The target is a BTB domain-containing protein from the fungus Pisolithus, possibly just one domain of it. The binding site combines a largely hydrophobic helical surface with neighboring loops and strands, edged by charged residues.

Target sequence: MSDSQDSPALASPPFDHVKADVILRSSDGVDFRVFRLFLSLASPFFETLFDLPQPPEETDTDTEIKDGLPAIPVSEDSKTLDSLLRFCYPCTLAEDPVLEDFREIIDVLDAAKKYSLDAIQQAVRKSLFIPKILETNSLRCFAIACRTRMQDECELAAKYTLREPLIPGWFEEIELITSAELLSLLTYH

Starting design, a 64-residue minibinder: SLADRFRRELARVPASDSEEVVRVGREHIAELRRQAREEGEPPTADGQELLQRIRARMLSLARQ

In silico complex, binder last:
């Protein structure tokens, strides 16, 4: 029962294309006009979804039609969705996303798992779990790896926690690890 | 029947397991296409209804 029905905003280029064939609607009400081809090539989830027959409009309660295009609501906010789409698009059409903090990385990784975007998971592994970042963010990296079930990265980050006493102050990502995972890390020490 | 097999398989998939829903969906689509090719007949209403169930489930996952 939401009455805050502002007209959906239109995403920034390149996700405002007039020839787009589908709309993804973010949780914060931004319409991304995008190409099914790029989504399908990057995501088995979207490949399968778009391969399924569409029901007649009068019986479809899961999508709405906007400007003649199906509008698919997703749970990702516009920042996360923009980042995912940039990874899906050719680099000549969309610059790689800039992920400025660990929360943005977690949101992208969660969505990448949901949509089976393996290339995004690989890209994050290559850029996040490097010595420079691990040396100063070992516990935060451990939390991210645990959340996203990247076992090798969990073990790598755990080794880096040995560089500091394991009595951390509060940090935002602590909510991502279970007490069992925390106990396991404490025992490792 | 084919539809019964996929209906049972989909029922075993946890609601939040997007990878497994995709796998079941791909198998069902491929099998319906193979059957149509070999038998020269359109997919049954029961098979089409199951494709719509898979679609609805994937759209629900996208909102999660």
């Amino acid at each position: 029962m939401s009455d805050s029905q502002d007209s959906p905003a239109l995403a920034s280029p390149p996700f405002d294309h007039v020839k787009a064939d589908v709309i993804l609607r973010s949780s914060d009400g931004v319409d991304f006009r995008v190409f099914r081809l790029f989504l399908s090539l990057a995501s088995p989830f979207f490949e399968t979804l778009f391969d399924l027959p569409q029901p007649p409009e009068e019986t479809d309660t899961d999508t709405e039609i906007k400007d003649g295009l199906p509008a698919i609501p997703v749970s990702e906010d516009s920042k996360t969705l923009d980042s995912l789409l940039r990874f899906c698009y050719p680099c000549t059409l969309a610059e790689d996303p800039v992920l400025e903090d660990f929360r943005e990385i977690i949101d992208v990784l969660d969505a990448a798992k949901k949509y089976s975007l393996d290339a995004i998971q690989q890209a994050v592994r290559k850029s996040l779990f490097i010595p420079k970042i691990l040396e100063t963010n070992s516990l935060r990296c451990f939390a991210i790896a645990c959340r996203t079930r990247m076992q090798d990265e969990c073990e790598l980050a755990a080794k880096y926690t040995l560089r500091e006493p394991l009595i951390p102050g509060w940090f935002e990502e602590i909510e991502l690890i279970t007490s069992a995972e925390l106990l396991s890390l404490l025992t490792y020490h | 029947s084919l539809a019964d097999r996929f209906r049972r398989e989909l029922a075993r998939v946890p609601a939040s397991d997007s990878e497994e829903v995709v796998r079941v969906g791909r198998e069902h689509i491929a099998e319906l296409r193979r059957q149509a090719r070999e038998e020269g007949e359109p997919p049954t209403a029961d098979g089409q209804e199951l494709l719509q169930r898979i679609r609805a489930r994937m759209l629900s996952l996208a909102r999660q």

The binder lays its second and third helices across target Phe45, Thr48, Leu49 and Leu52. Every structure and binding effect here is computed, not measured. Swaps are always in the binder, and target residues are labelled as such.

## Variant 1

Q: Which way does predicted affinity move with Leu59→Pro?

A: Sharply downward. Leu59 rests against target Leu49, Asp62, Thr63 and Ile72, but with proline the binder has no reliable modelled placement. Proline lacks a backbone amide hydrogen, so it probably disrupts the third helix.

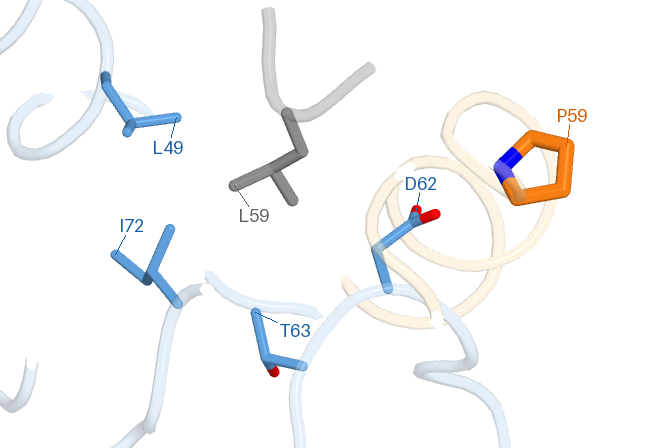
Leu59→Pro, overlaid on the earlier pose near target Leu49 and Ile72, with the old side chain gray, the new orange and target residues blue. Only one of the repeated predictions is pictured each time, with dashes for its possible hydrogen bonds; only those that persist from model to model count as bonds in the text.

## Variant 2

Q: Does predicted binding survive Gln52→Ile and Arg63→Thr intact?

A: Yes, essentially intact. Ile52 still touches target Pro55 but cannot hydrogen-bond to target Pro53's backbone. Thr63 keeps target Pro73 and gives up the salt bridge to target Asp62. Neither polar link appears essential.

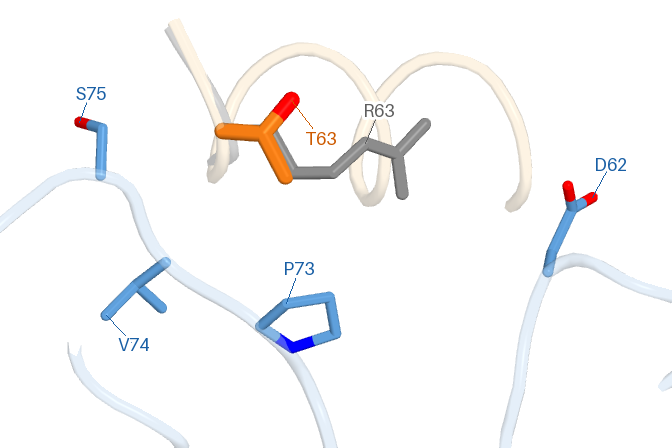
Arg63→Thr beside target Asp62 and Pro73.

## Variant 3

Q: What happens to predicted binding with Met58→Leu?

A: It improves, and this becomes the running best. Both side chains sit against target Phe45, Thr48 and Leu49, so branched, less flexible leucine may simply fit this hydrophobic patch better. Arg26 also shifts its salt bridge from target Asp51 to Glu47.

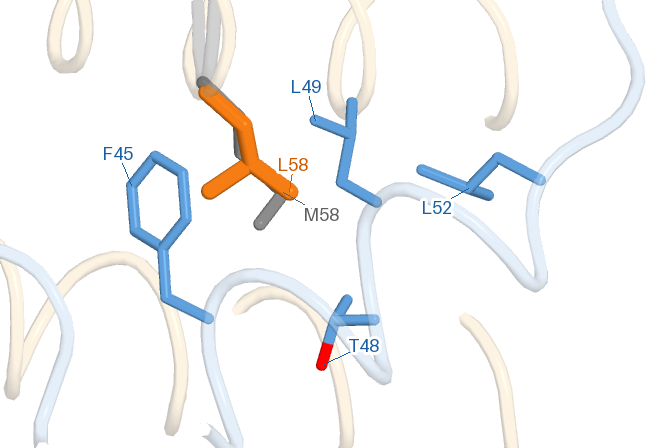
Met58→Leu among target Phe45, Thr48, Leu49 and Leu52.

## Variant 4

Q: Where does Leu51→Gln take predicted affinity?

A: Nowhere; it stays about level. Glutamine lies against target Leu52 and Pro53 just as leucine does, suggesting this spot can accept a polar side chain. The running best keeps Leu51.

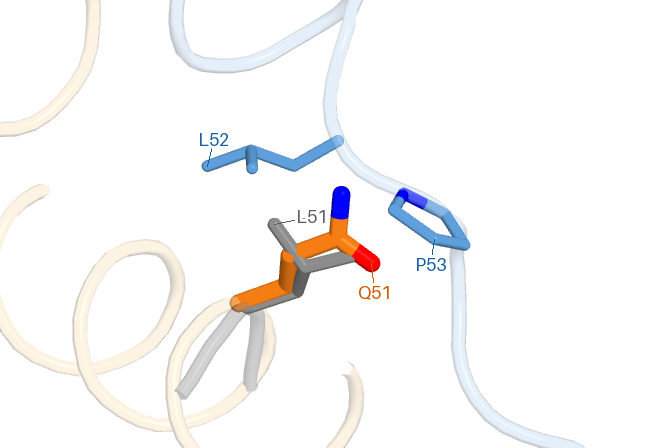
Leu51→Gln next to target Leu52 and Pro53.

## Variant 5

Q: Is binding predicted to withstand Ile54→Phe?

A: Yes, with little change. The aromatic ring takes over isoleucine's contact with target Leu52, and the extra bulk brings no apparent benefit.

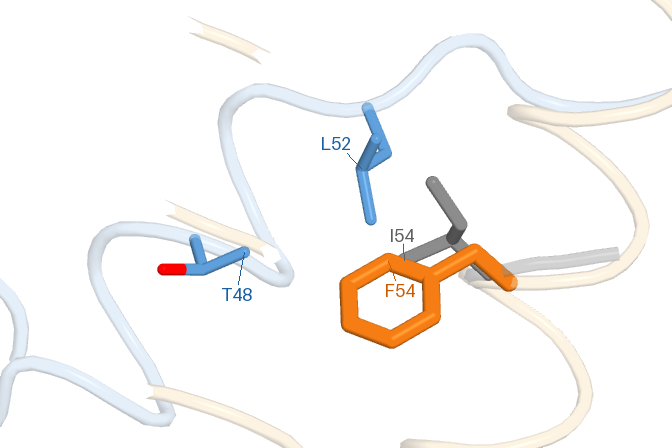
Ile54→Phe near target Thr48 and Leu52.

## Variant 6

Q: What if we go with Ile29→Leu and Ile54→Phe together?

A: Predicted binding is roughly unchanged. Both positions stay on target Leu52. Phe54 now reaches target Thr48 too, while Arg26 loses its hydrogen bond to that residue.

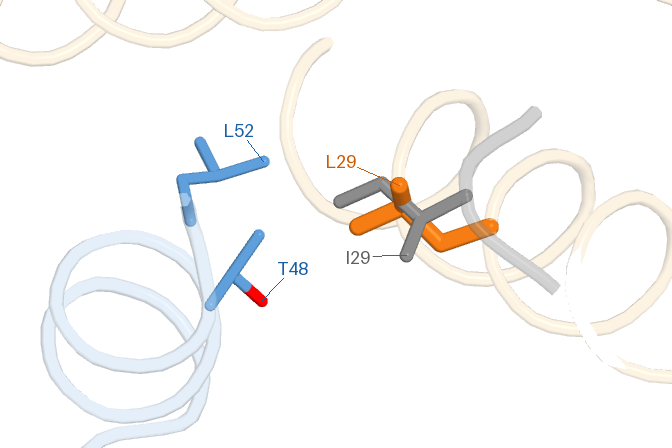
Ile29→Leu near target Thr48 and Leu52.

## Variant 7

Q: In which direction do Arg26→Trp and Arg33→Asn push predicted affinity?

A: Far downward. Trp26 lies against target Glu47, Thr48 and Asp51, but without arginine's salt bridge to target Glu47. Shorter Asn33 loses hold of target Asp51. Removing both positive charges from this acidic edge is a plausible cause.

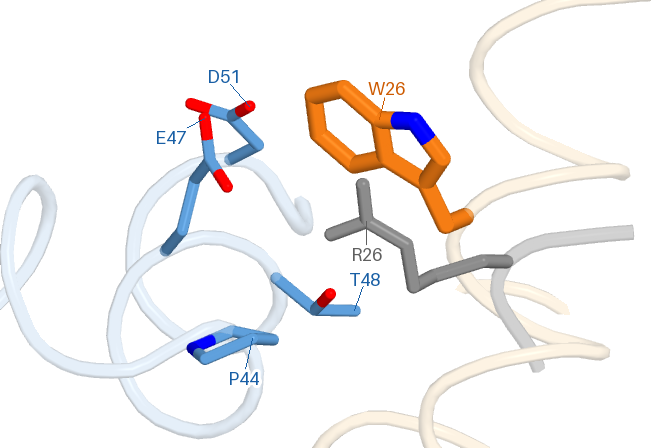
Arg26→Trp beside target Pro44, Glu47, Thr48 and Asp51.

## Variant 8

Q: Does modelled binding hold up under Gln48→Lys and Leu61→Ala?

A: No, it weakens. Gln48 only grazes target Pro53, and lysine finds no lasting partner. Ala61 still meets target Phe45 and makes a backbone hydrogen bond to target Lys114. Its smaller side chain probably covers the ring less well, though either swap could be responsible.

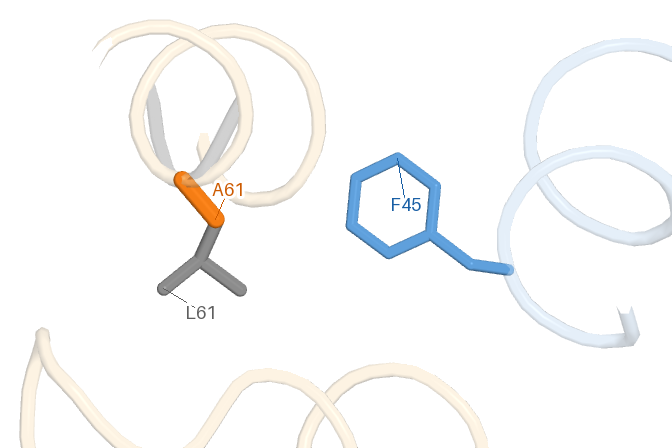
Leu61→Ala against target Phe45.

## Variant 9

Q: What becomes of predicted binding with Gly47→Asp and Leu51→Gln?

A: It improves, and both swaps enter the running best. Gln51 keeps the contacts with target Leu52 and Pro53, and was neutral alone. That points to Asp47, by itself or with Gln51, yet neither glycine nor aspartate steadily touches the target. The contacts don't explain the gain; replacing flexible glycine might steady the helix.

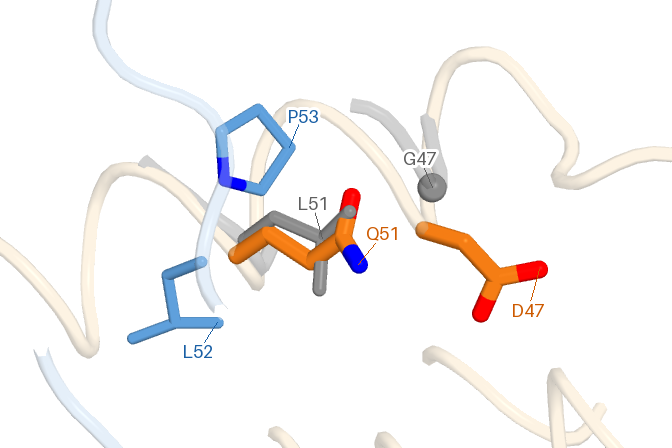
Leu51→Gln and Gly47→Asp, with target Leu52 and Pro53.

## Variant 10

Q: How does predicted affinity shift with Gln51→Tyr and Arg63→Thr?

A: Downward. Tyr51 retains target Leu52 and Pro53. Thr63 again forfeits the salt bridge to target Asp62, and Leu59 slips away from target Asp62 and Thr63. The threonine swap was tolerated in variant 2, which casts suspicion on bulky tyrosine without isolating it.

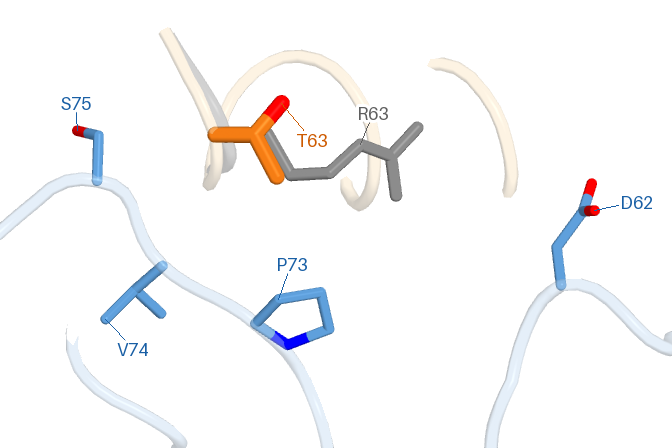
Arg63→Thr alongside target Asp62 and Pro73.

## Variant 11

Q: Does predicted binding come through Arg55→Lys and Leu61→Arg intact?

A: Yes, about the same. Lys55 trades the salt bridge with target Asp60 for hydrogen bonds to the backbone of target Leu49 and Leu52. Arg61 comes close to the like-charged target Lys114, but its long stem still contacts target Phe45, perhaps standing in for leucine.

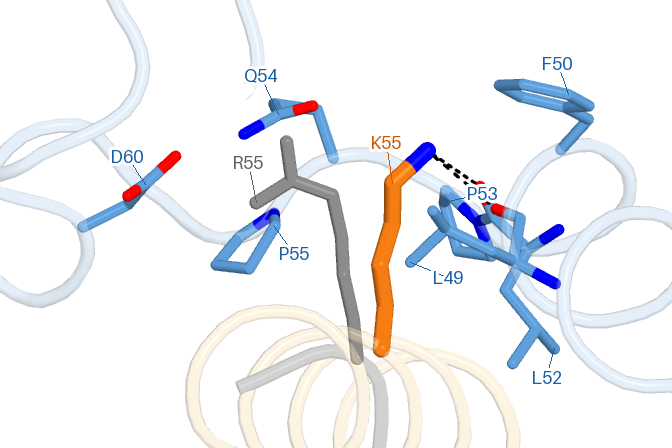
Arg55→Lys near target Leu49, Leu52, Pro55 and Asp60.

## Variant 12

Q: What do Arg26→Gln and Ala62→Glu do to predicted binding?

A: It gets much weaker. Gln26 offers target Glu47 a hydrogen bond in place of a salt bridge, and leaves target Pro44 and Thr48. Glu62 exchanges alanine's contact with target Phe45 for target Val74 and Tyr115. Putting a charge in that largely hydrophobic corner may be costly, as may losing the arginine.

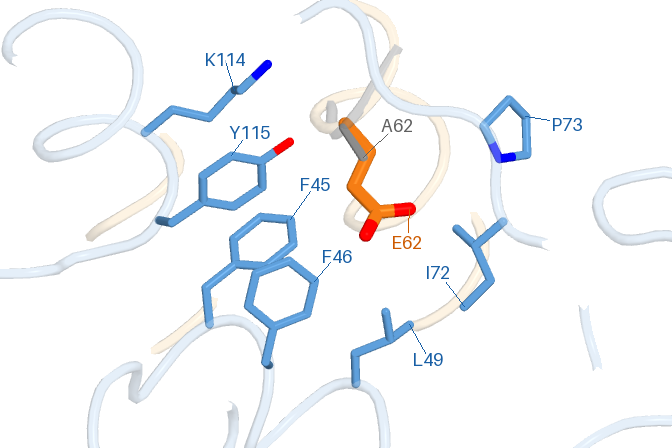
Ala62→Glu near target Phe45, Ile72, Lys114 and Tyr115.

## Variant 13

Q: Which way do Leu58→Asn and Ala62→Ile send predicted affinity?

A: Steeply downward. Asn58 keeps target Phe45 but loses target Thr48 and Leu49, leaving a polar amide on a hydrophobic patch. Ile62 adds target Ile72 and Val74, while Leu59 loses target Ile72. Poorer coverage at 58 seems likely to hurt, and crowding at 62 may contribute.

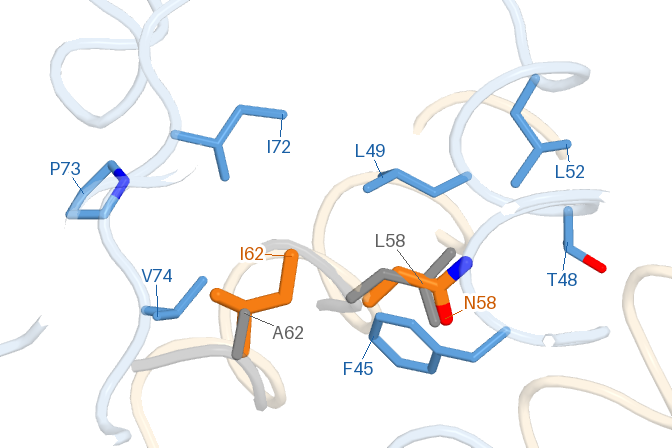
Ala62→Ile and Leu58→Asn, with target Phe45, Leu49, Ile72 and Val74.

## Variant 14

Q: Is predicted binding preserved with Leu58→Val and Leu61→Phe?

A: No, it weakens. Shorter Val58 no longer reaches target Thr48. Phe61 stays on target Phe45, but Ser18 stops nestling against target Phe45 and Lys114. Valine may underfill its spot, the new ring may displace Ser18, or both.

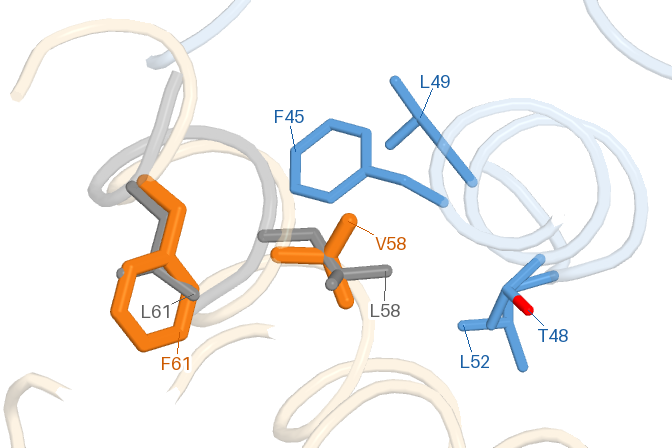
Leu58→Val and Leu61→Phe around target Phe45, Thr48 and Leu49.

## Variant 15

Q: What happens if we choose Arg33→Gly and Leu59→Ala?

A: Nothing much, by prediction. Gly33 drops the salt bridge to target Asp51, and Ala59 merely brushes target Leu49, though Arg55 moves in against that residue. This suggests that proline's harm at 59 comes from the backbone, and that variant 7 suffers more from its swap at 26.

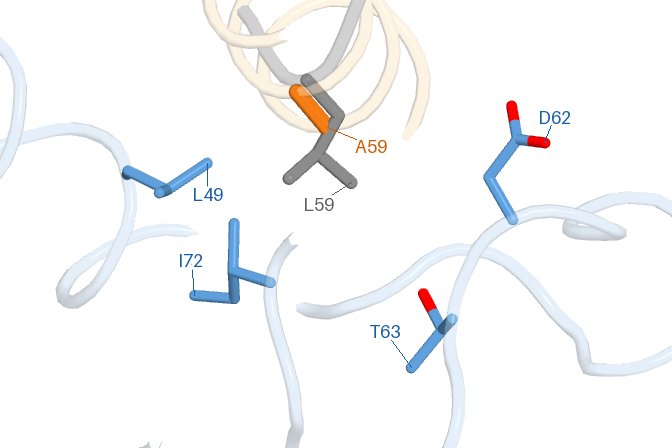
Leu59→Ala near target Leu49, Asp62, Thr63 and Ile72.

## Variant 16

Q: Where does predicted affinity go with Ile29→Leu alone?

A: It stays put. Leucine keeps isoleucine's contact with target Leu52 and lets go of target Asp51, so the exact branching seems unimportant here.

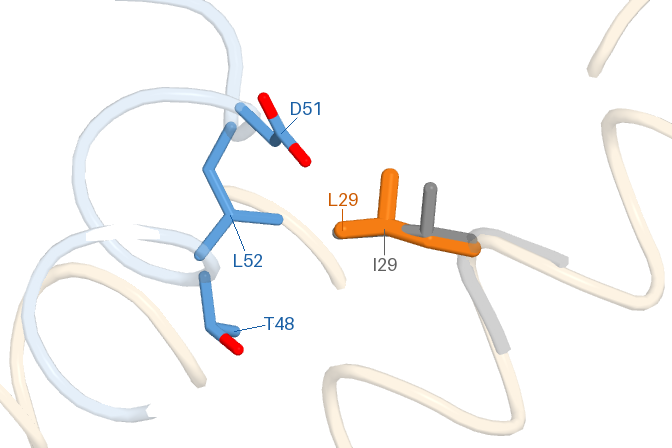
Ile29→Leu beside target Thr48, Asp51 and Leu52.

## Variant 17

Q: Does modelled binding survive Ile29→Ser and Ala62→Thr?

A: Yes, roughly intact. Ser29 only skims target Leu52. Thr62 keeps alanine's contacts, reaches target Ile72 and Val74, and hydrogen-bonds to target Pro73's backbone. Gains at 62 may offset losses at 29, or both may matter little.

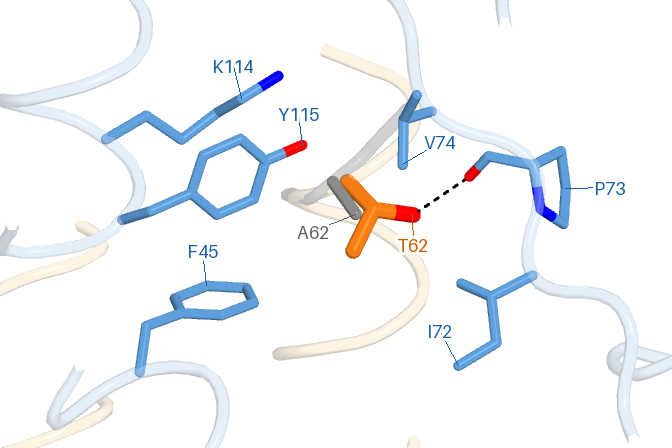
Ala62→Thr among target Phe45, Ile72, Pro73 and Val74.

## What this target wants

The best design overall is variant 9, carrying Gly47→Asp, Leu51→Gln and Met58→Leu. It is predicted to bind far better than the start, with a confidently modelled interface.

Final sequence: SLADRFRRELARVPASDSEEVVRVGREHIAELRRQAREEGEPPTADDQELQQRIRARLLSLARQ

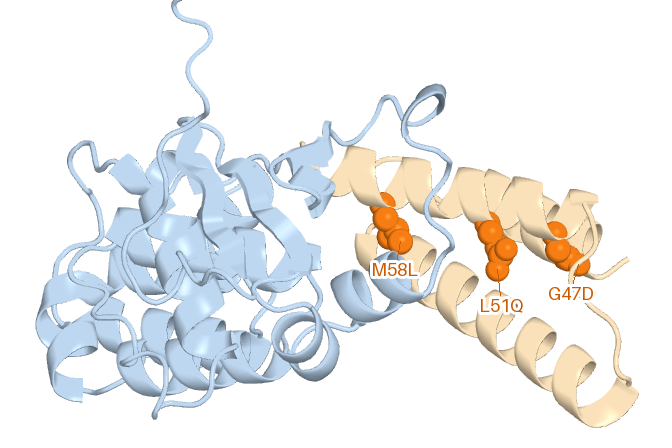
The final complex, target pale blue and binder pale orange, with side chains changed from the start as orange spheres.

The predictions favor hydrophobic cover over target Phe45, Thr48 and Leu49. Leucine at binder position 58 has the clearest support: it beats methionine, while variants with valine or asparagine fall back. Position 61 seems to suit a long, nonaromatic side chain, leucine or arginine. Position 62 suits alanine or threonine, with backbone hydrogen bonds to target Ser75 and Lys114. Ser18 and Val22 also touch target Phe45 but were never varied.

At the acidic edge, the predictions favor keeping Arg26 near target Glu47, although it was only replaced in paired swaps. Asp47 with Gln51 helps for reasons the contacts leave open. Positions 29, 33, 52, 54 and 55 look more forgiving.

The predictions argue against proline at 59 in the third helix and, more tentatively, against tyrosine at 51, a short or polar residue at 58, and a large or charged one at 62.